Fitting an antibody to a charged helical surface

The site on this target, a plant basic secretory protein from Agaricomycetidae, mixes lysines and glutamates with nonpolar side chains and exposed backbone across helices and loops. A binder has to cover the nonpolar parts while finding partners for the polar groups it shields from water.

Target sequence: MKEINFSLDWIKSSEARARDEILGVLVHEVVHCYQYNAKETCPGGLIEGIADFVRLHAGFAPPHWRPRAEEKWDAGYDATAYFLDWIEKRCGEGTIRKLNGSMKDSIYEVKLFEKVTGESVSSLYALYCEHLEQTGKISRA

Starting antibody Fv: VH: QVQLKQSGPGLVQPGGSLSITCTVSGFSLTSYAIHWVRQSPGKGLEWLGVILRFGSTYYNTPFTSRLSINKDNSKSQVFFKMNSLQSNDTAIYYCARQALLYSDDGDYWGQGTLVTVSA VL: DIQMTQSPVILSVSPGERVSFSCRASQSVSNFLHWYQQRTNGSPRLLIKYATTLESGIPSRFSGSGSGTDFTLSINSVESEDIADYYCQQDLSYPETFGAGTKLELK

In silico complex, binder last:
Amino acid sequence: MKEINFSLDWIKSSEARARDEILGVLVHEVVHCYQYNAKETCPGGLIEGIADFVRLHAGFAPPHWRPRAEEKWDAGYDATAYFLDWIEKRCGEGTIRKLNGSMKDSIYEVKLFEKVTGESVSSLYALYCEHLEQTGKISRA
Amino acid sequence: QVQLKQSGPGLVQPGGSLSITCTVSGFSLTSYAIHWVRQSPGKGLEWLGVILRFGSTYYNTPFTSRLSINKDNSKSQVFFKMNSLQSNDTAIYYCARQALLYSDDGDYWGQGTLVTVSA
Amino acid sequence: DIQMTQSPVILSVSPGERVSFSCRASQSVSNFLHWYQQRTNGSPRLLIKYATTLESGIPSRFSGSGSGTDFTLSINSVESEDIADYYCQQDLSYPETFGAGTKLELK
């Protein structure tokens, strides 16, 4: 059985945006209930990134989320979600859904990224970080 | 209809350079990787390298110092250049498009370019 | 580099016979294993992708099995048009590598 729990304190601290925050967290946790995990070998950052990618596309990103570069592409959560969103826009609608589907019945291989997107994940991340730098999103003080 | 059509020279002197242009039709180079493979009696089928859809390249280790793959997406052309050819580089050189995972896209190969390196 | 070893070097068969081609990887390639056919004077042609998936337009007499390090291509009833060289290829890691091939010929 899968269940999702909210703290009363969290609900109160989100009062001004409570509906959107509850729905956003709910979307994220529902994704975990149905997403594939490559027989438990999928990187945790990709797991969390996919859940937040779906939250982002559902329109429930909280105000503090922003695209940003991290040391690793699979840092997780919103950082990875924005990277996946950038990939989706570059590679075509449905790309992240295909990536998730590739992990249904096989262990995770880094090559799956390349076979789904047509580009290696390390090269995609390098291009993404260049994109962020060119748009000023990394260097804002 | 997907097609890969190859050009380039047939005869190269030792130490010379090889240039092959692979012109594609029926698909966009921004959607597919293009691989390069050669075939010789001595080494059979040998993967040389790839240019991925957004321009990243990977080369087989023996060729990293003398192989360059580039493309012009607007002209639908992939450019293969190899320097310092020797007699053991005599082979048929192919460009190829490999299918993506979960796609009904086909795997397509150029007609091949015979390259002979002789003194 | 991942080495791909194919056996036997030559298979001699009569039409209608079943035939199997063996391919062994020096380390696991998961299911990133593909089978190609090459007829005389032709370019390689994909038959089986990802170890078991029949490529569109390939006759159903072809099939693939295996995962990890040991792979098999099978033709359940050889036809004269199947006379060709057959190669396995891994693309899990760079450099991508091919086996040396198995020649299928008529007795």

Numbering runs sequentially along each chain, with no antibody numbering scheme. All structures and binding effects here are computed, not measured. Each variant is built on the running best and compared with it.

Light-chain Ser93Gln lengthens a CDR-L3 residue that only grazes target Lys111. Carrying it, the binder forms a predicted interaction that roughly matches that of the starting design, which stays the running best. Glutamine also just brushes Lys111, so the extra reach seems to add nothing.

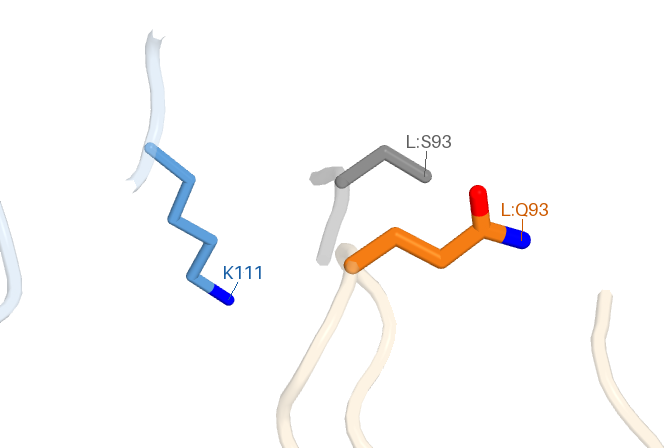
Light-chain Ser93Gln beside target Lys111, with the old side chain gray, the new one orange and target residues blue. Dashes in these pictures mark polar contacts in a single prediction; some don't hold up in repeat predictions, and the text doesn't count them.

Light-chain Phe32Lys replaces a CDR-L1 ring that lies against target Glu109, Lys111, Leu112 and Lys115. As for this mutation, the binder ends up with far worse predicted binding. No reliable pose emerges. Lysine probably fails to replace the broad nonpolar face, and it brings positive charge near two target lysines.

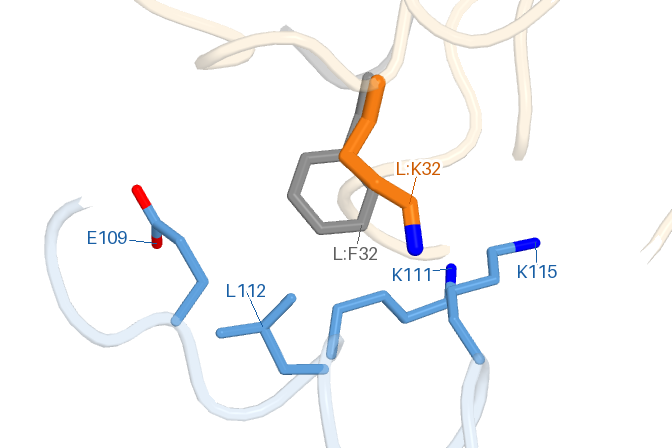
Light-chain Phe32Lys laid onto the earlier pose, with target Glu109, Lys111, Leu112 and Lys115.

Heavy-chain Phe54Ala trims a CDR-H2 residue that contacts target Arg90, Cys91, Glu119 and Leu124, and whose backbone hydrogen-bonds to Glu119. Basically, it pushes predicted binding sharply downward. The complex cannot be placed with confidence, plausibly because a methyl group leaves the ring's space unfilled.

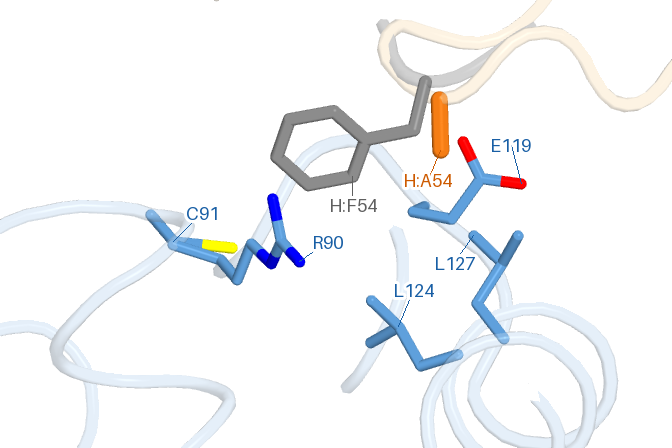
Heavy-chain Phe54Ala laid onto the earlier pose, with target Arg90, Cys91, Glu119, Leu124 and Leu127.

Light-chain Leu92Glu puts an acid in CDR-L3 where leucine rests on target Glu109. In silico, this should lower affinity for the target. The pose is uncertain, but repulsion between the two carboxylates is a likely cause.

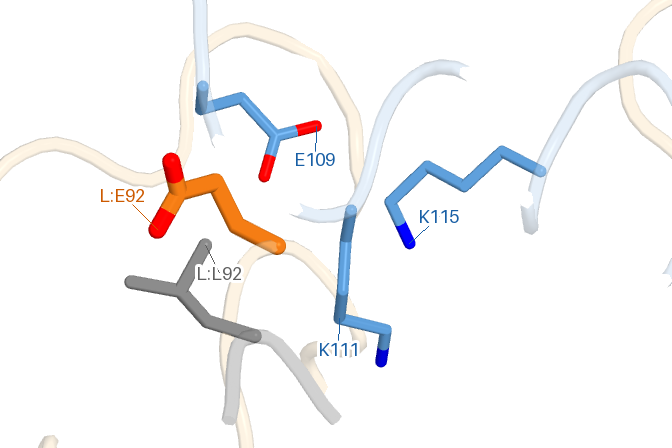
Light-chain Leu92Glu with target Glu109, Lys111 and Lys115.

Heavy-chain Ser31Asn alters a CDR-H1 residue with no steady target contact. With this mutation, the modelled interaction is stronger than that of the running best, and the variant takes its place. Asparagine makes no lasting contact either, so the contacts leave the gain unexplained.

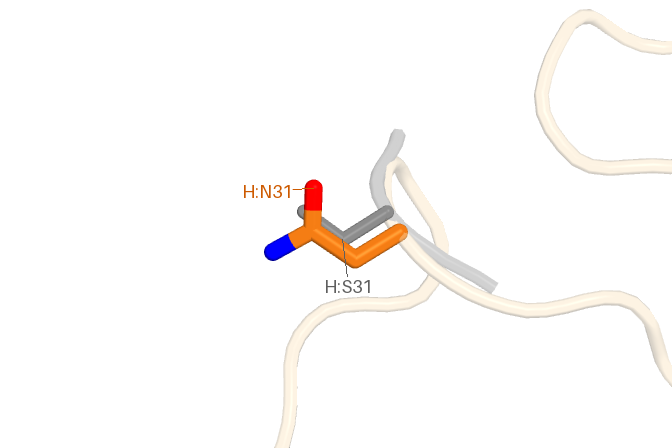
Heavy-chain Ser31Asn, with no target residue close enough to draw.

Light-chain Ser93Asp adds a charge to the position that skims target Lys111. Here the binder ends up binding worse in the prediction. Aspartate still hardly reaches Lys111, which gains a salt bridge to light-chain Glu96 and loses contact with light-chain Phe32. Since neutral glutamine is tolerated, the charge may be what disturbs the arrangement.

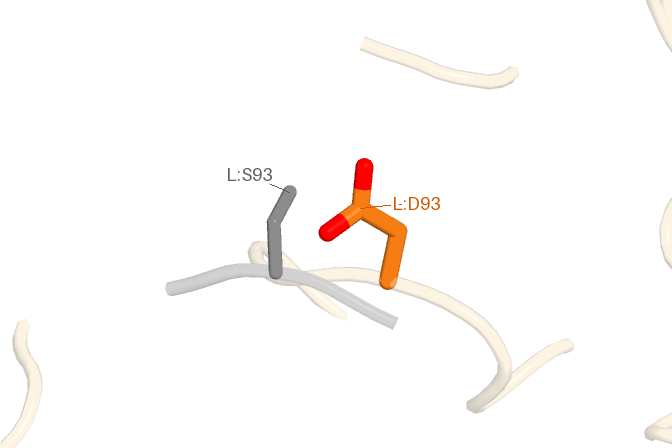
Light-chain Ser93Asp, with no target residue close enough to draw.

Heavy-chain Ser56Glu replaces a CDR-H2 hydroxyl that hydrogen-bonds to target Glu119 and Ser123 in the starting complex. The mutation pushes computed binding steeply downward. No dependable pose is found. Glutamate is longer, cannot normally donate a hydrogen bond and probably repels Glu119.

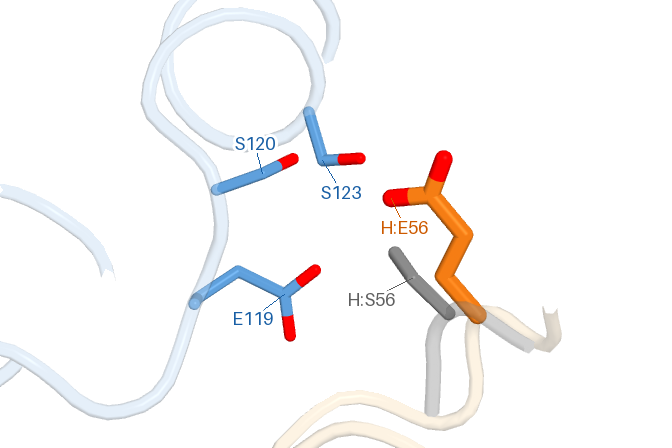
Heavy-chain Ser56Glu laid onto the earlier pose, with target Glu119, Ser120 and Ser123.

Light-chain Tyr50Trp enlarges a CDR-L2 ring that makes only glancing contact with target Lys115. In silico, it should lower affinity greatly. The pose is unresolved, and so faint an original contact explains little, although the larger indole might crowd neighboring loops.

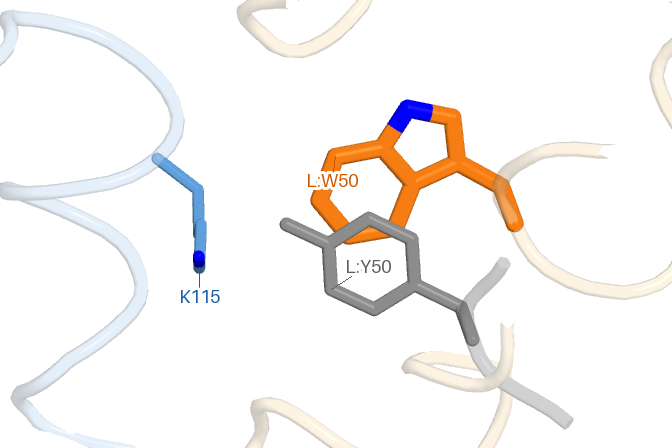
Light-chain Tyr50Trp beside target Lys115.

Heavy-chain Phe54Tyr adds a hydroxyl to the ring lying among target Arg90, Cys91, Glu119 and Leu124. Carrying it, the binder forms a weaker predicted interaction than the running best. Tyrosine reaches target Leu127 and keeps the backbone hydrogen bond but leaves Cys91, while light-chain Phe32 loses target Glu109 and Lys111. The smaller penalty than with alanine suggests that this patch needs a ring, preferably without a polar tip.

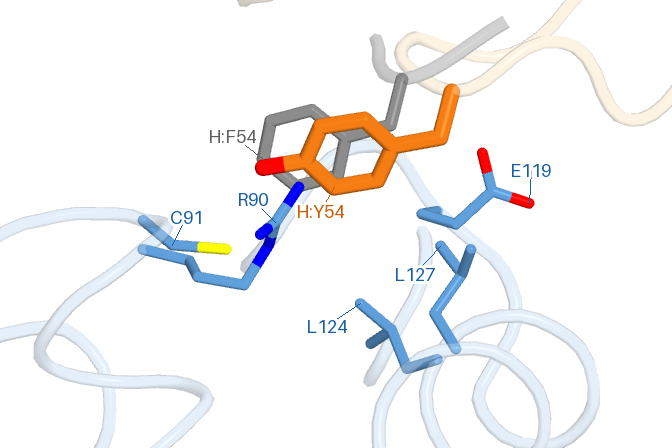
Heavy-chain Phe54Tyr with target Arg90, Cys91, Glu119, Leu124 and Leu127.

Heavy-chain Ala33Gly removes a CDR-H1 methyl group that has no consistent contact with the target. With this change, the binder ends up with far better predicted binding, and the variant becomes the running best. Glycine makes no steady contact itself. However, heavy-chain Gln98 now meets target Gly118 and light-chain Tyr94 packs against target Glu114, while heavy-chain Tyr102 stops packing against target Gly101. Extra room or flexibility may let the surrounding loops settle more closely.

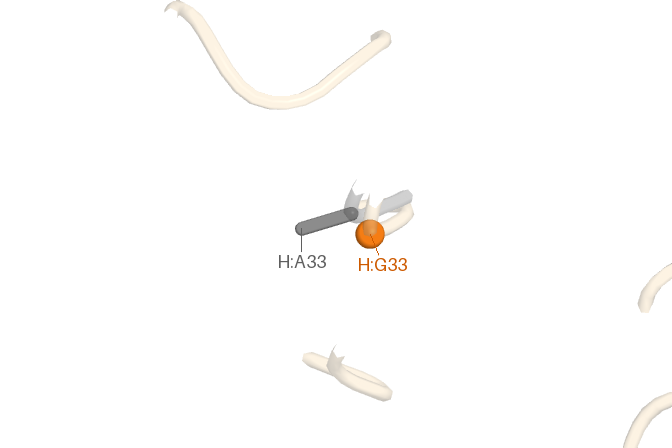
Heavy-chain Ala33Gly, with no target residue close enough to draw.

Light-chain Leu92Phe swaps the branched side chain against target Glu109 for a ring. Basically, this drives predicted binding far down. Phenylalanine keeps Glu109, but heavy-chain Leu101 loses target Ser102 and light-chain Phe32 loses target Leu112. The rigid ring may shift how the whole antibody sits.

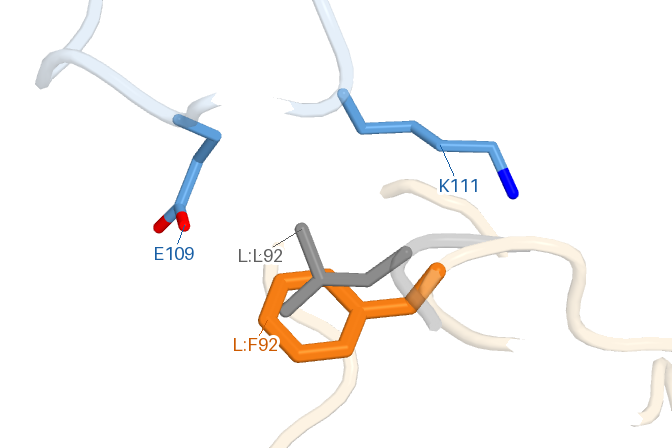
Light-chain Leu92Phe with target Glu109 and Lys111.

Light-chain Asp91Tyr replaces a CDR-L3 residue that forms a salt bridge with target Lys115 and a backbone hydrogen bond to target Lys111. The computed expectation is much lower affinity. No trustworthy pose results, probably because tyrosine both removes the countercharge for Lys115 and demands more room.

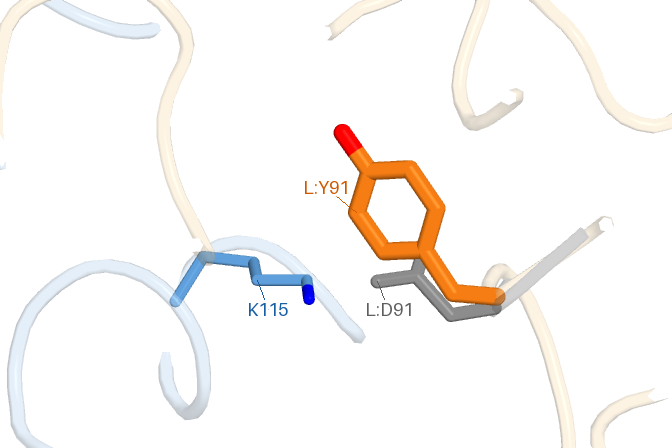
Light-chain Asp91Tyr laid onto the earlier pose, with target Lys115.

Heavy-chain Leu52Gly deletes a CDR-H2 side chain that sits against target Glu114 and Glu119. Carrying this mutation, the binder forms a far weaker modelled interaction than the running best. Glycine only brushes target Gly118 and Glu119. Among other losses, heavy-chain Tyr58 drops its hydrogen bond to target Ser120 and heavy-chain Gln98 leaves Gly118. Leucine likely covers the glutamates' nonpolar stems and supports its neighbors.

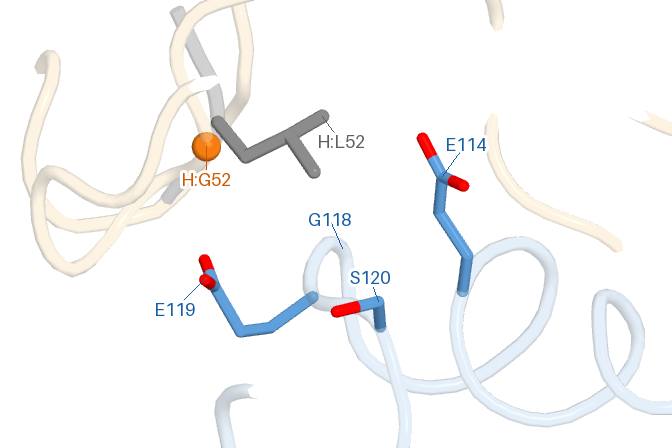
Heavy-chain Leu52Gly with target Glu114, Gly118, Glu119 and Ser120.

Heavy-chain Arg53Lys keeps the charge of a CDR-H2 residue that contacts target Cys91 and Gly118 and hydrogen-bonds to the backbones of target Thr117 and Gly118. As for this swap, predicted binding ends up far worse. Both hydrogen bonds survive, but packing moves from Cys91 to Thr117. Heavy-chain Gln98 trades Gly118 for a hydrogen bond to target Lys115, and light-chain Tyr94 stops packing against target Glu114. Arginine's reach and flat guanidinium group appear to matter beyond its charge.

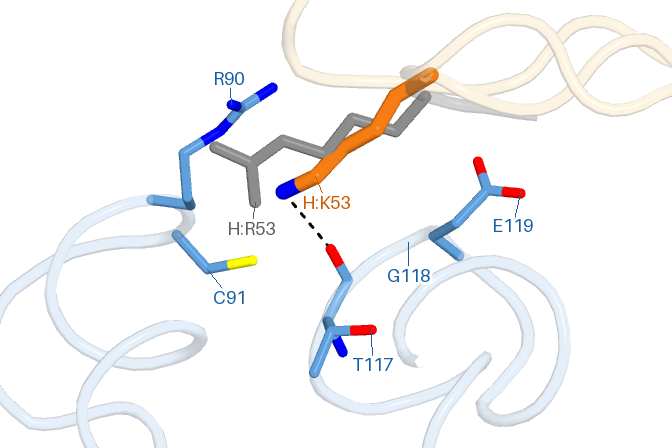
Heavy-chain Arg53Lys with target Arg90, Cys91, Thr117, Gly118 and Glu119.

Light-chain Leu92Trp puts a double ring in place of the leucine touching target Glu109. This pushes modelled binding strongly downward. Tryptophan adds target Ile107, but heavy-chain Gln98, heavy-chain Leu101 and light-chain Ser30 lose target Gly118, Ser102 and Glu109, respectively. As with phenylalanine, bulk seems to cost contacts elsewhere.

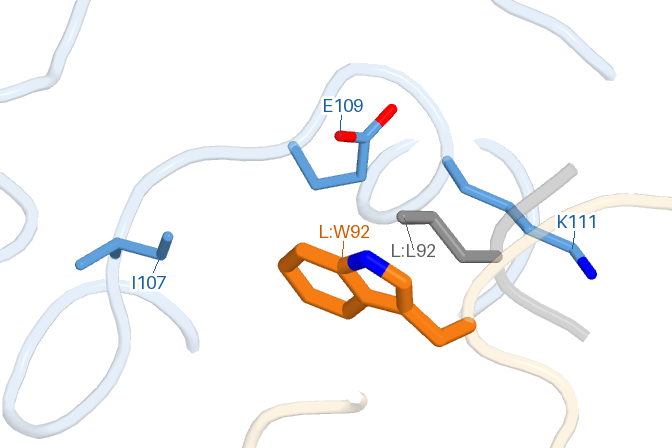
Light-chain Leu92Trp with target Ile107, Glu109 and Lys111.

Light-chain Phe32Trp widens the ring that meets target Glu109, Lys111, Leu112 and Lys115. In silico, it should leave affinity about the same, and the running best stands. Tryptophan keeps all these partners, suggesting that either aromatic face serves. Gains elsewhere, including heavy-chain Leu100 against Lys115, may offset losses at heavy-chain Leu101 and light-chain Ser30.

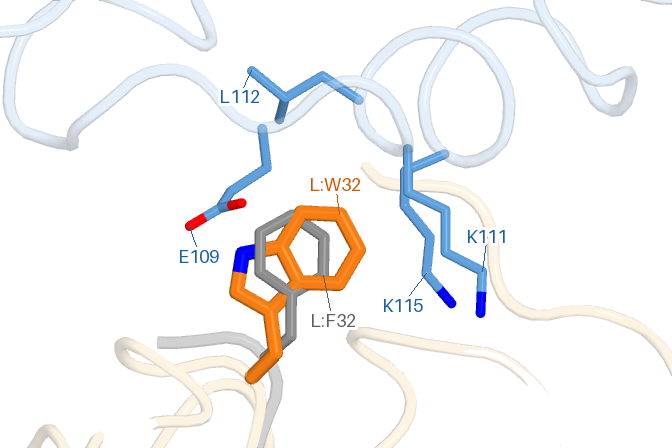
Light-chain Phe32Trp with target Glu109, Lys111, Leu112 and Lys115.

The best design overall carries heavy-chain Ser31Asn + Ala33Gly. It has a confidently modelled interface and is predicted to bind far better than the starting antibody.

Final sequence: VH: QVQLKQSGPGLVQPGGSLSITCTVSGFSLTNYGIHWVRQSPGKGLEWLGVILRFGSTYYNTPFTSRLSINKDNSKSQVFFKMNSLQSNDTAIYYCARQALLYSDDGDYWGQGTLVTVSA VL: DIQMTQSPVILSVSPGERVSFSCRASQSVSNFLHWYQQRTNGSPRLLIKYATTLESGIPSRFSGSGSGTDFTLSINSVESEDIADYYCQQDLSYPETFGAGTKLELK

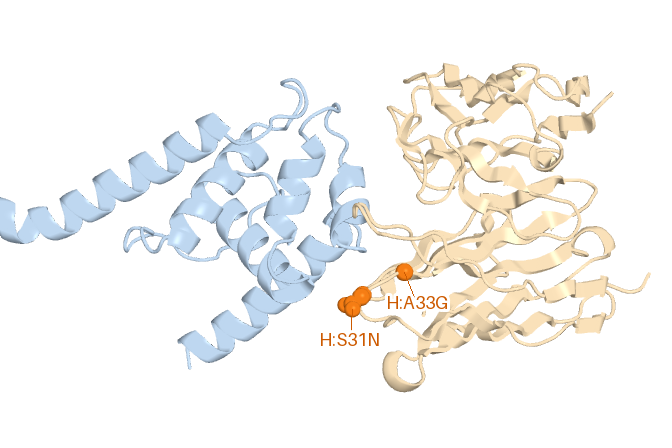
The final complex, with the target pale blue, the binder pale orange and side chains that differ from the start as orange spheres.

The predictions favor keeping the CDR-H2 contacts around target Glu119: aliphatic heavy-chain Leu52, long cationic Arg53, nonpolar aromatic Phe54 and a small hydrogen-bond donor in Ser56. In the light chain, they favor phenylalanine or tryptophan at position 32, Asp91 opposite target Lys115, leucine at 92, a neutral residue at 93 and tyrosine over tryptophan at 50. Heavy-chain Tyr58 and Leu101 and light-chain Tyr94 also hold the modelled interface, though none is mutated here.

The predictions disfavor acids facing target Glu109 or Glu119, lysine at light-chain position 32, rings at light-chain positions 91 and 92, and trimming the side chains that pack from CDR-H2. They favor asparagine at heavy-chain position 31 and glycine at 33, where the benefit appears to be indirect.